User: What is the target, and where does the binder sit?

Reply: The target is Sll1837, a cyanobacterial protein. A 78-residue minibinder pairs one strand with a strand near the target's C-terminus and covers a neighbouring helix and loops. All structures and binding effects here are model predictions, not experimental findings.

User: Here are the sequences.

Target: MVNKGLWSAAVMVLGSTLVGSVFAPTPAIAGKSCNYLNTNLFMAQGYENPNGIWVSEGWWVVEPGECVVYSDSAFTYFKISDGVAPNRKAIAEMAGSESIKLCQVNDRFTVFQSDSGAVCRNAGGNNQTFINPGANLELIESTSP

Starting binder: MLTIPVYIRVGENDVVRRVFEVPYEPSEEPEIERFRHGGIEFIAKIFNEEDVVQILVRVIHPDGRIDLKLFLYRKPPQ

The start is our first reference, and any design that improves on the reference replaces it. True or false: V6H/L68I/Y73L changes binding very little.

Reply: False; predicted binding deteriorates. In the reference, Val6 grazes target Ser142, Leu68 contacts target Ala95 and pairs with Glu138, and Tyr73 lies against target Thr143 and Ser144, hydrogen-bonding to the latter. The mutant cannot be placed reliably, and no single mutation can be blamed.

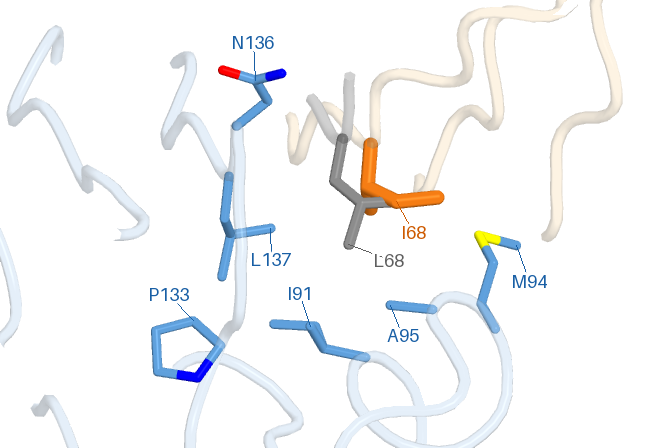
L68I beside target Ile91, Met94 and Ala95, with the old side chain gray, the new one orange and the target blue. Here and below, any dashes link polar atoms that lie close in one sampled model; a bond that most other predictions lack is treated as absent in the text.

User: Tighter or looser binding after I60T?

Reply: Tighter, by prediction, so this design becomes the reference. Neither isoleucine nor threonine at this strand 5 position steadily touches the target, and binder Tyr73 loses its hydrogen bond to target Ser144. The contacts don't explain the gain.

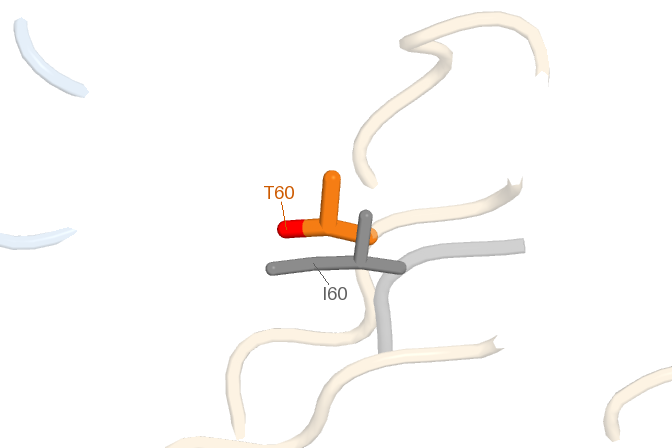
I60T, with no target residue near enough to draw.

User: Does D67Y favour binding or disfavour it?

Reply: It disfavours it in the model. Both side chains on strand 6 only brush target Asn136. Binder Phe71 gains contact with target Glu141, but hydrogen bonds to target Ser142, Met94 and Glu138 disappear, suggesting a wider disturbance of the fit.

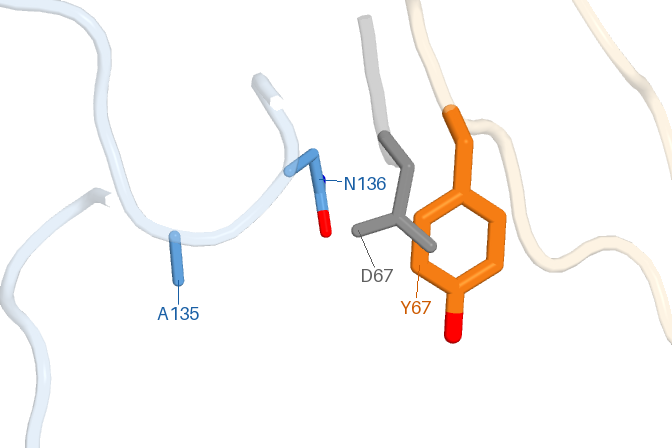
D67Y near target Ala135 and Asn136.

User: Does K45Q/L70M/F71L make the binder less effective?

Reply: Yes, it is predicted to bind less well. Gln45 keeps the contact with target Met94. On strand 6, Met70 pairs with target Leu139 and Glu141 instead of Glu138 and Ile140, while position 71 moves from target Ile140 to Glu141 and Thr143. This slip in strand register may be the cost, though the mutations aren't separated.

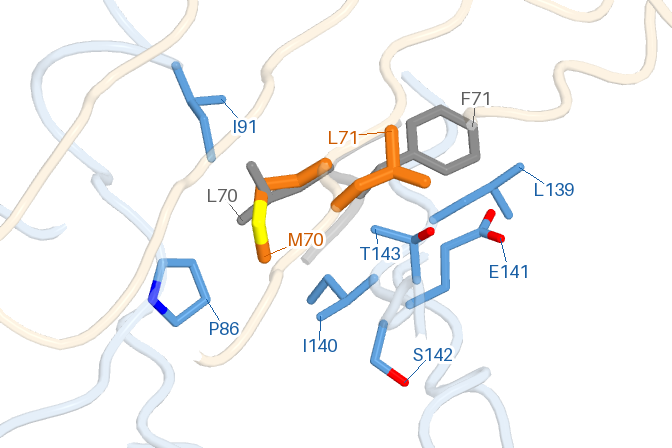
L70M/F71L beside target Pro86, Ile91 and Leu139 through Thr143.

User: Good or bad for binding: L72T?

Reply: Bad, the prediction says. This strand 6 position keeps its backbone hydrogen bonds to target Ile140 and Ser142, but trades contact with target Leu37 for Val84. The shorter, more polar threonine probably fills this hydrophobic spot less well.

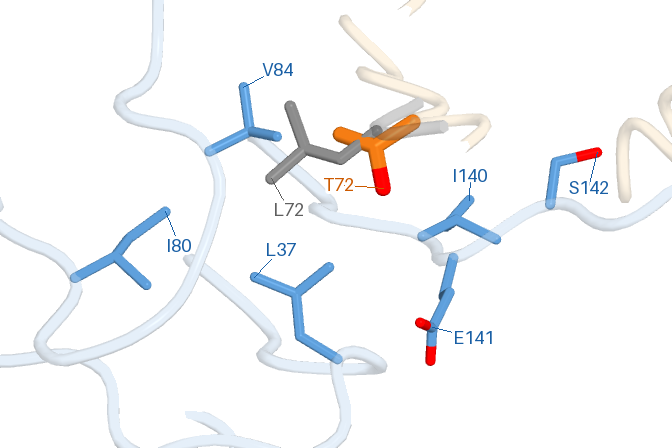
L72T among target Leu37, Ile80 and Val84.

User: True or false: P5L makes little difference to binding.

Reply: False; computed binding deteriorates sharply. Pro5, on strand 1, hydrogen-bonds through its backbone to target Ser142, whereas the leucine design has no dependable bound arrangement. That leaves the cause unclear.

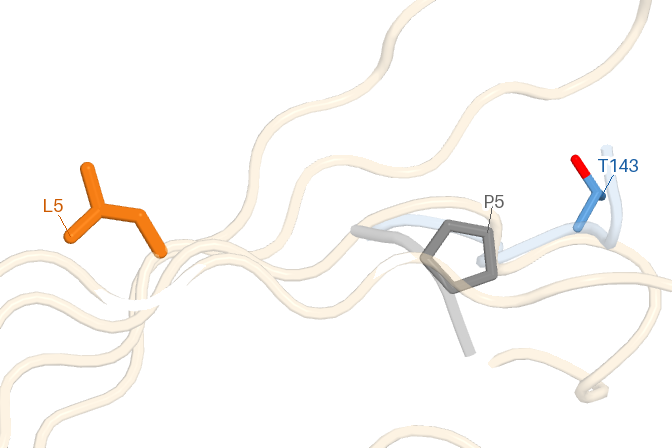
P5L laid onto the earlier design's pose, near target Thr143.

User: Is binding tighter or looser with L72W?

Reply: Looser, as modelled. Tryptophan keeps leucine's contacts and also reaches target Ile80, Ala85 and Pro86. However, binder Arg74 loses its salt bridge to target Asp82, and binder Lys69 leaves target Ile140. The large ring may gain its contacts at its neighbours' expense.

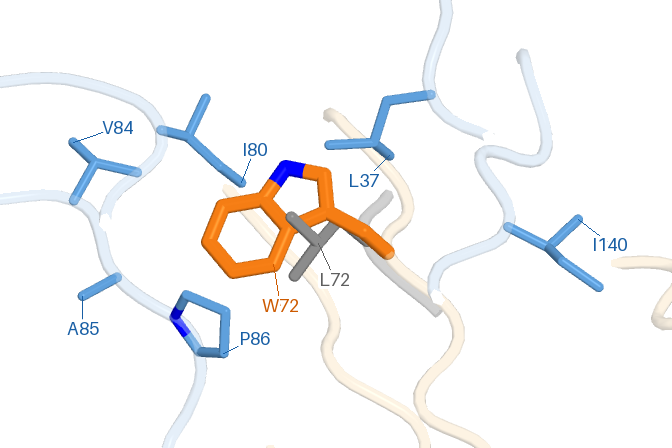
L72W among target Leu37, Ile80, Val84, Ala85 and Pro86.

User: Does L70G help binding or hinder it?

Reply: It is expected to hinder it. Glycine keeps the backbone bonds at this position but has no side chain to rest on target Pro86 and Leu139. Binder Leu68 also loses its pairing with target Asn136 and Glu138, perhaps because glycine makes the strand more flexible.

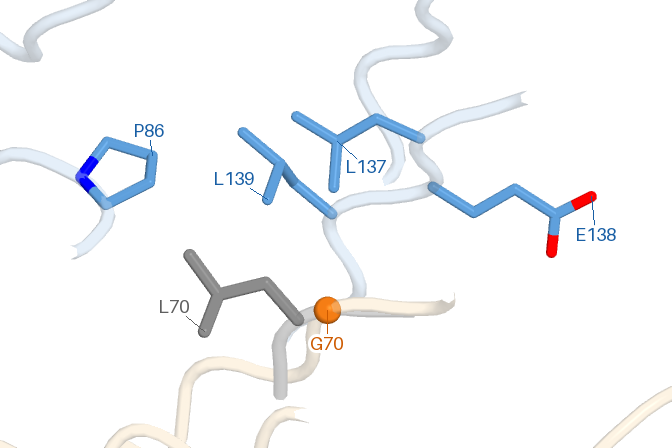
L70G beside target Pro86 and Leu137 through Leu139.

User: Does Y7D/V15T/E50K render the binder less effective?

Reply: No, it is predicted to be more effective, and all three join I60T in the reference. They sit on strand 1, strand 2 and a loop, without lasting target contact before or after. The contacts offer no explanation, and no one mutation can take the credit.

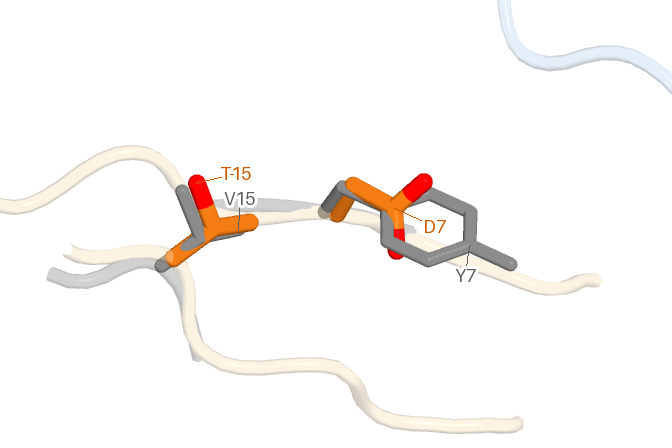
Y7D/V15T, with no target residue close enough to show.

User: Is L56F good or bad for binding?

Reply: Bad, in the model. Leu56, on strand 5, already fits against target Ala90, Ile91 and Met94. Phenylalanine adds target Asn87, and binder Lys45 gains a salt bridge to target Glu93, but binder Pro5 loses its hold on target Ser142 and Pro145, and binder Lys69 leaves Ile140 of the target. Extra bulk may change how the binder sits.

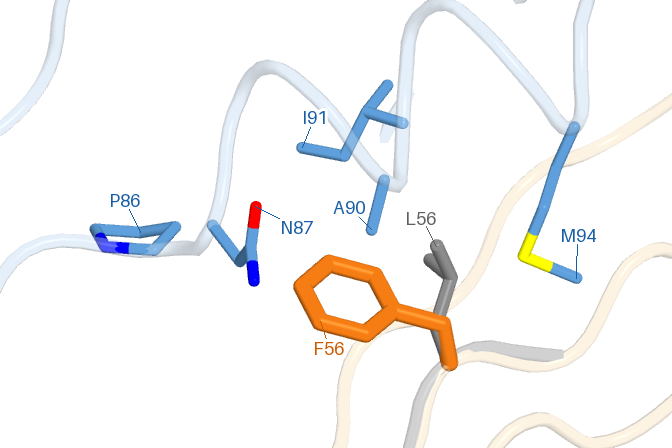
L56F facing target Asn87, Ala90, Ile91 and Met94.

User: True or false: K45V hardly changes binding.

Reply: False; predicted binding improves greatly, and this becomes the reference. Like lysine, valine on strand 4 touches target Met94. Binder Ile43 now joins it there, and binder Asp67 hydrogen-bonds to target Asn136. A compact, hydrophobic residue that favours strands plausibly settles the sheet against the methionine.

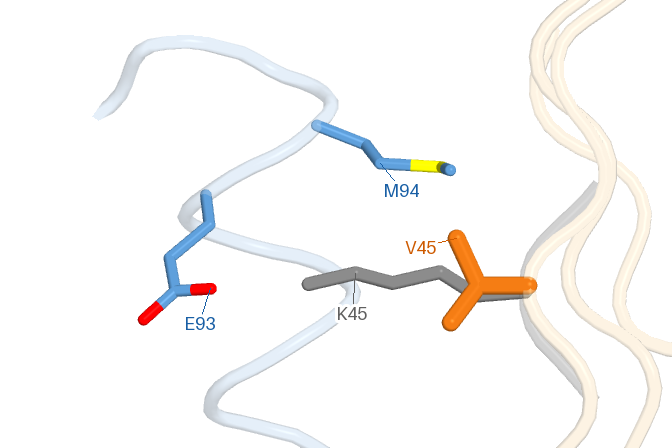
K45V near target Glu93 and Met94.

User: Tighter or looser after L72N?

Reply: Much looser, by prediction. Leu72 touches target Leu37 and pairs with Ile140 and Ser142, while the asparagine design finds no convincing placement. Together with threonine and tryptophan, this suggests the spot suits a medium-sized hydrophobic side chain.

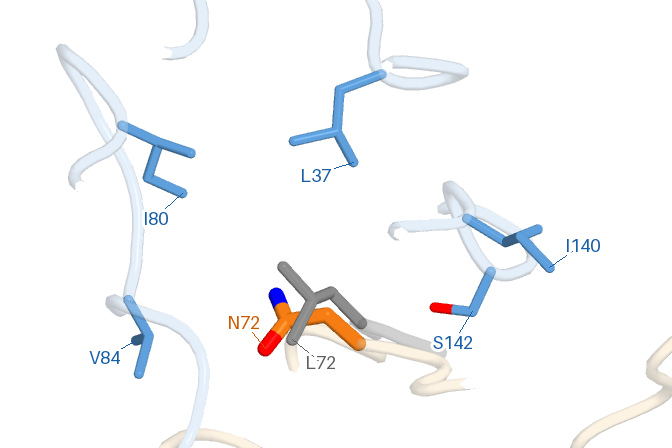
L72N with target Leu37, Ile80 and Val84.

User: Does I43E favour or disfavour binding?

Reply: It strongly disfavours modelled binding. Glutamate on strand 4 still touches target Met94, and binder Arg58 gains a hydrogen bond to that residue's backbone. But binder Asp67 and Lys69 lose contact with target Asn136 and Ile140, respectively. A charge is probably a poor replacement for isoleucine beside the nonpolar methionine.

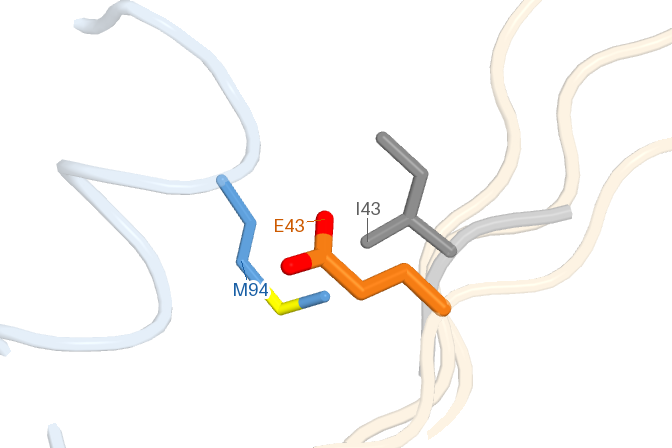
I43E beside target Met94.

User: Does Y73E leave the binder less effective?

Reply: Yes, far less, according to the prediction. Tyr73, on strand 6, lies along target Ser142, Thr143 and Ser144. Glutamate keeps the hydrogen bond to Ser144 but rests only on Thr143, and binder Pro5 and Ile43 lose their target contacts. The ring's broad surface seems to matter beyond the hydrogen bond.

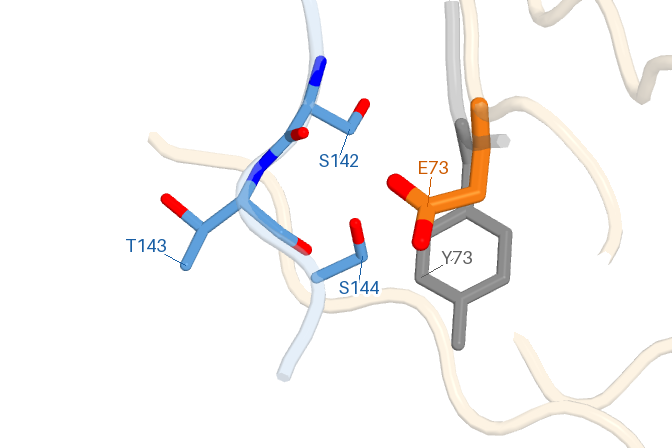
Y73E along target Ser142, Thr143 and Ser144.

User: Good or bad for binding: P5L, on the present reference?

Reply: Neither; predicted binding is about the same, so Pro5 stays. Leucine preserves the contacts with target Ser142 and Pro145 and adds a backbone bond to Thr143. The same mutation is very damaging before Y7D/V15T/E50K and K45V are present, so its effect apparently depends on the rest of the binder.

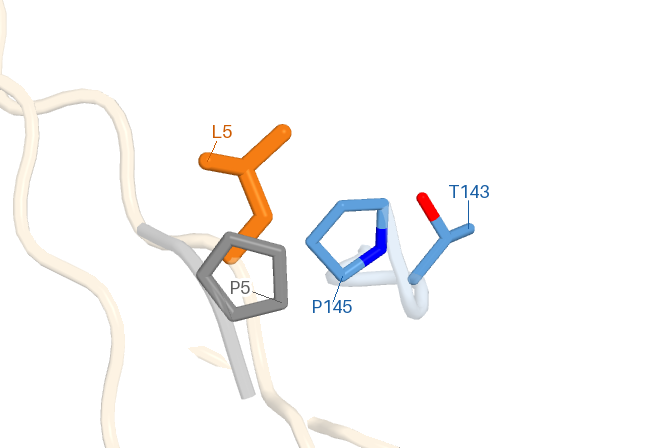
P5L near target Thr143 and Pro145.

User: True or false: L68Y has little effect on binding.

Reply: False; computed binding falls steeply. Leu68 nestles among target Ile91, Met94, Ala95 and Leu137 while pairing with Asn136 and Glu138. Tyrosine pairs with target Leu137 and Leu139 instead, the binder shifts, and its Ile43 leaves target Met94. The ring is probably too large for the pocket in the original register.

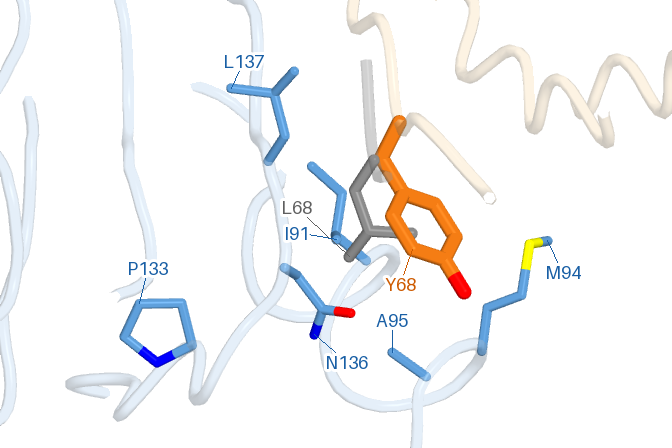
L68Y among target Ile91, Met94, Ala95, Asn136 and Leu137.

User: Tighter or looser binding after F47K/V57I/L70F?

Reply: Far looser, in the model. On strand 4, Lys47 keeps phenylalanine's contact with target Asn87 but loses Ala90. On strand 5, Ile57 lacks valine's faint touch on target Met94. Phe70 exchanges backbone bonds to target Glu138 and Ile140 for pairing with Glu141. Lost packing and altered pairing may both contribute, but the mutations' effects can't be separated.

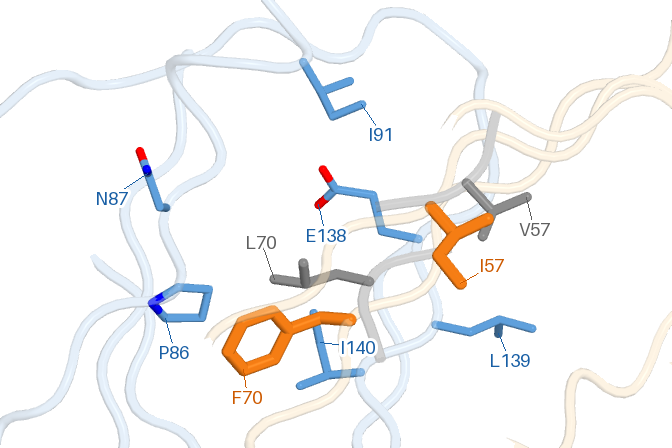
V57I/L70F with target Pro86, Ile91 and Glu138 through Ile140.

User: Which design is best overall?

Reply: The one carrying Y7D/V15T/K45V/E50K/I60T. It is predicted to bind far better than the start, with a confidently modelled interface.

Final binder: MLTIPVDIRVGENDTVRRVFEVPYEPSEEPEIERFRHGGIEFIAVIFNEKDVVQILVRVTHPDGRIDLKLFLYRKPPQ

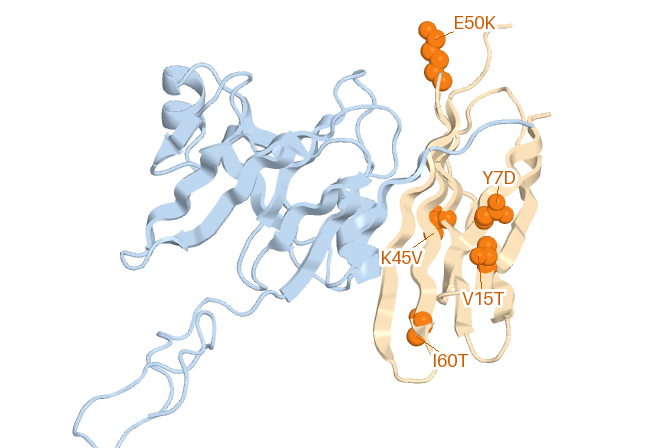
The final complex, with the target pale blue, the binder pale orange and side chains that differ from the start as orange spheres.

User: What does this target want from a binder?

Reply: The predictions favour a strand held in register, with binder Leu68, Leu70 and Leu72 pairing along target Asn136, Glu138, Ile140 and Ser142 while their medium-sized hydrophobic side chains fill the adjoining surface. Binder Tyr73 supplies a ring against the target's tail, and binder Asp67 hydrogen-bonds to target Asn136. Positive charges at binder Lys69 and Arg74 meet target Glu138, Asp82 and Glu141.

Over the target helix around Ala90 and Met94, they favour a nonpolar face of binder Ile43, Val45, Phe47 and Leu56, with binder Gln54 bonding to the backbone of the nearby target loop. They argue against larger rings at binder positions 56, 68 and 72, glycine at 70, small polar residues at 72, and glutamate at 43 or 73.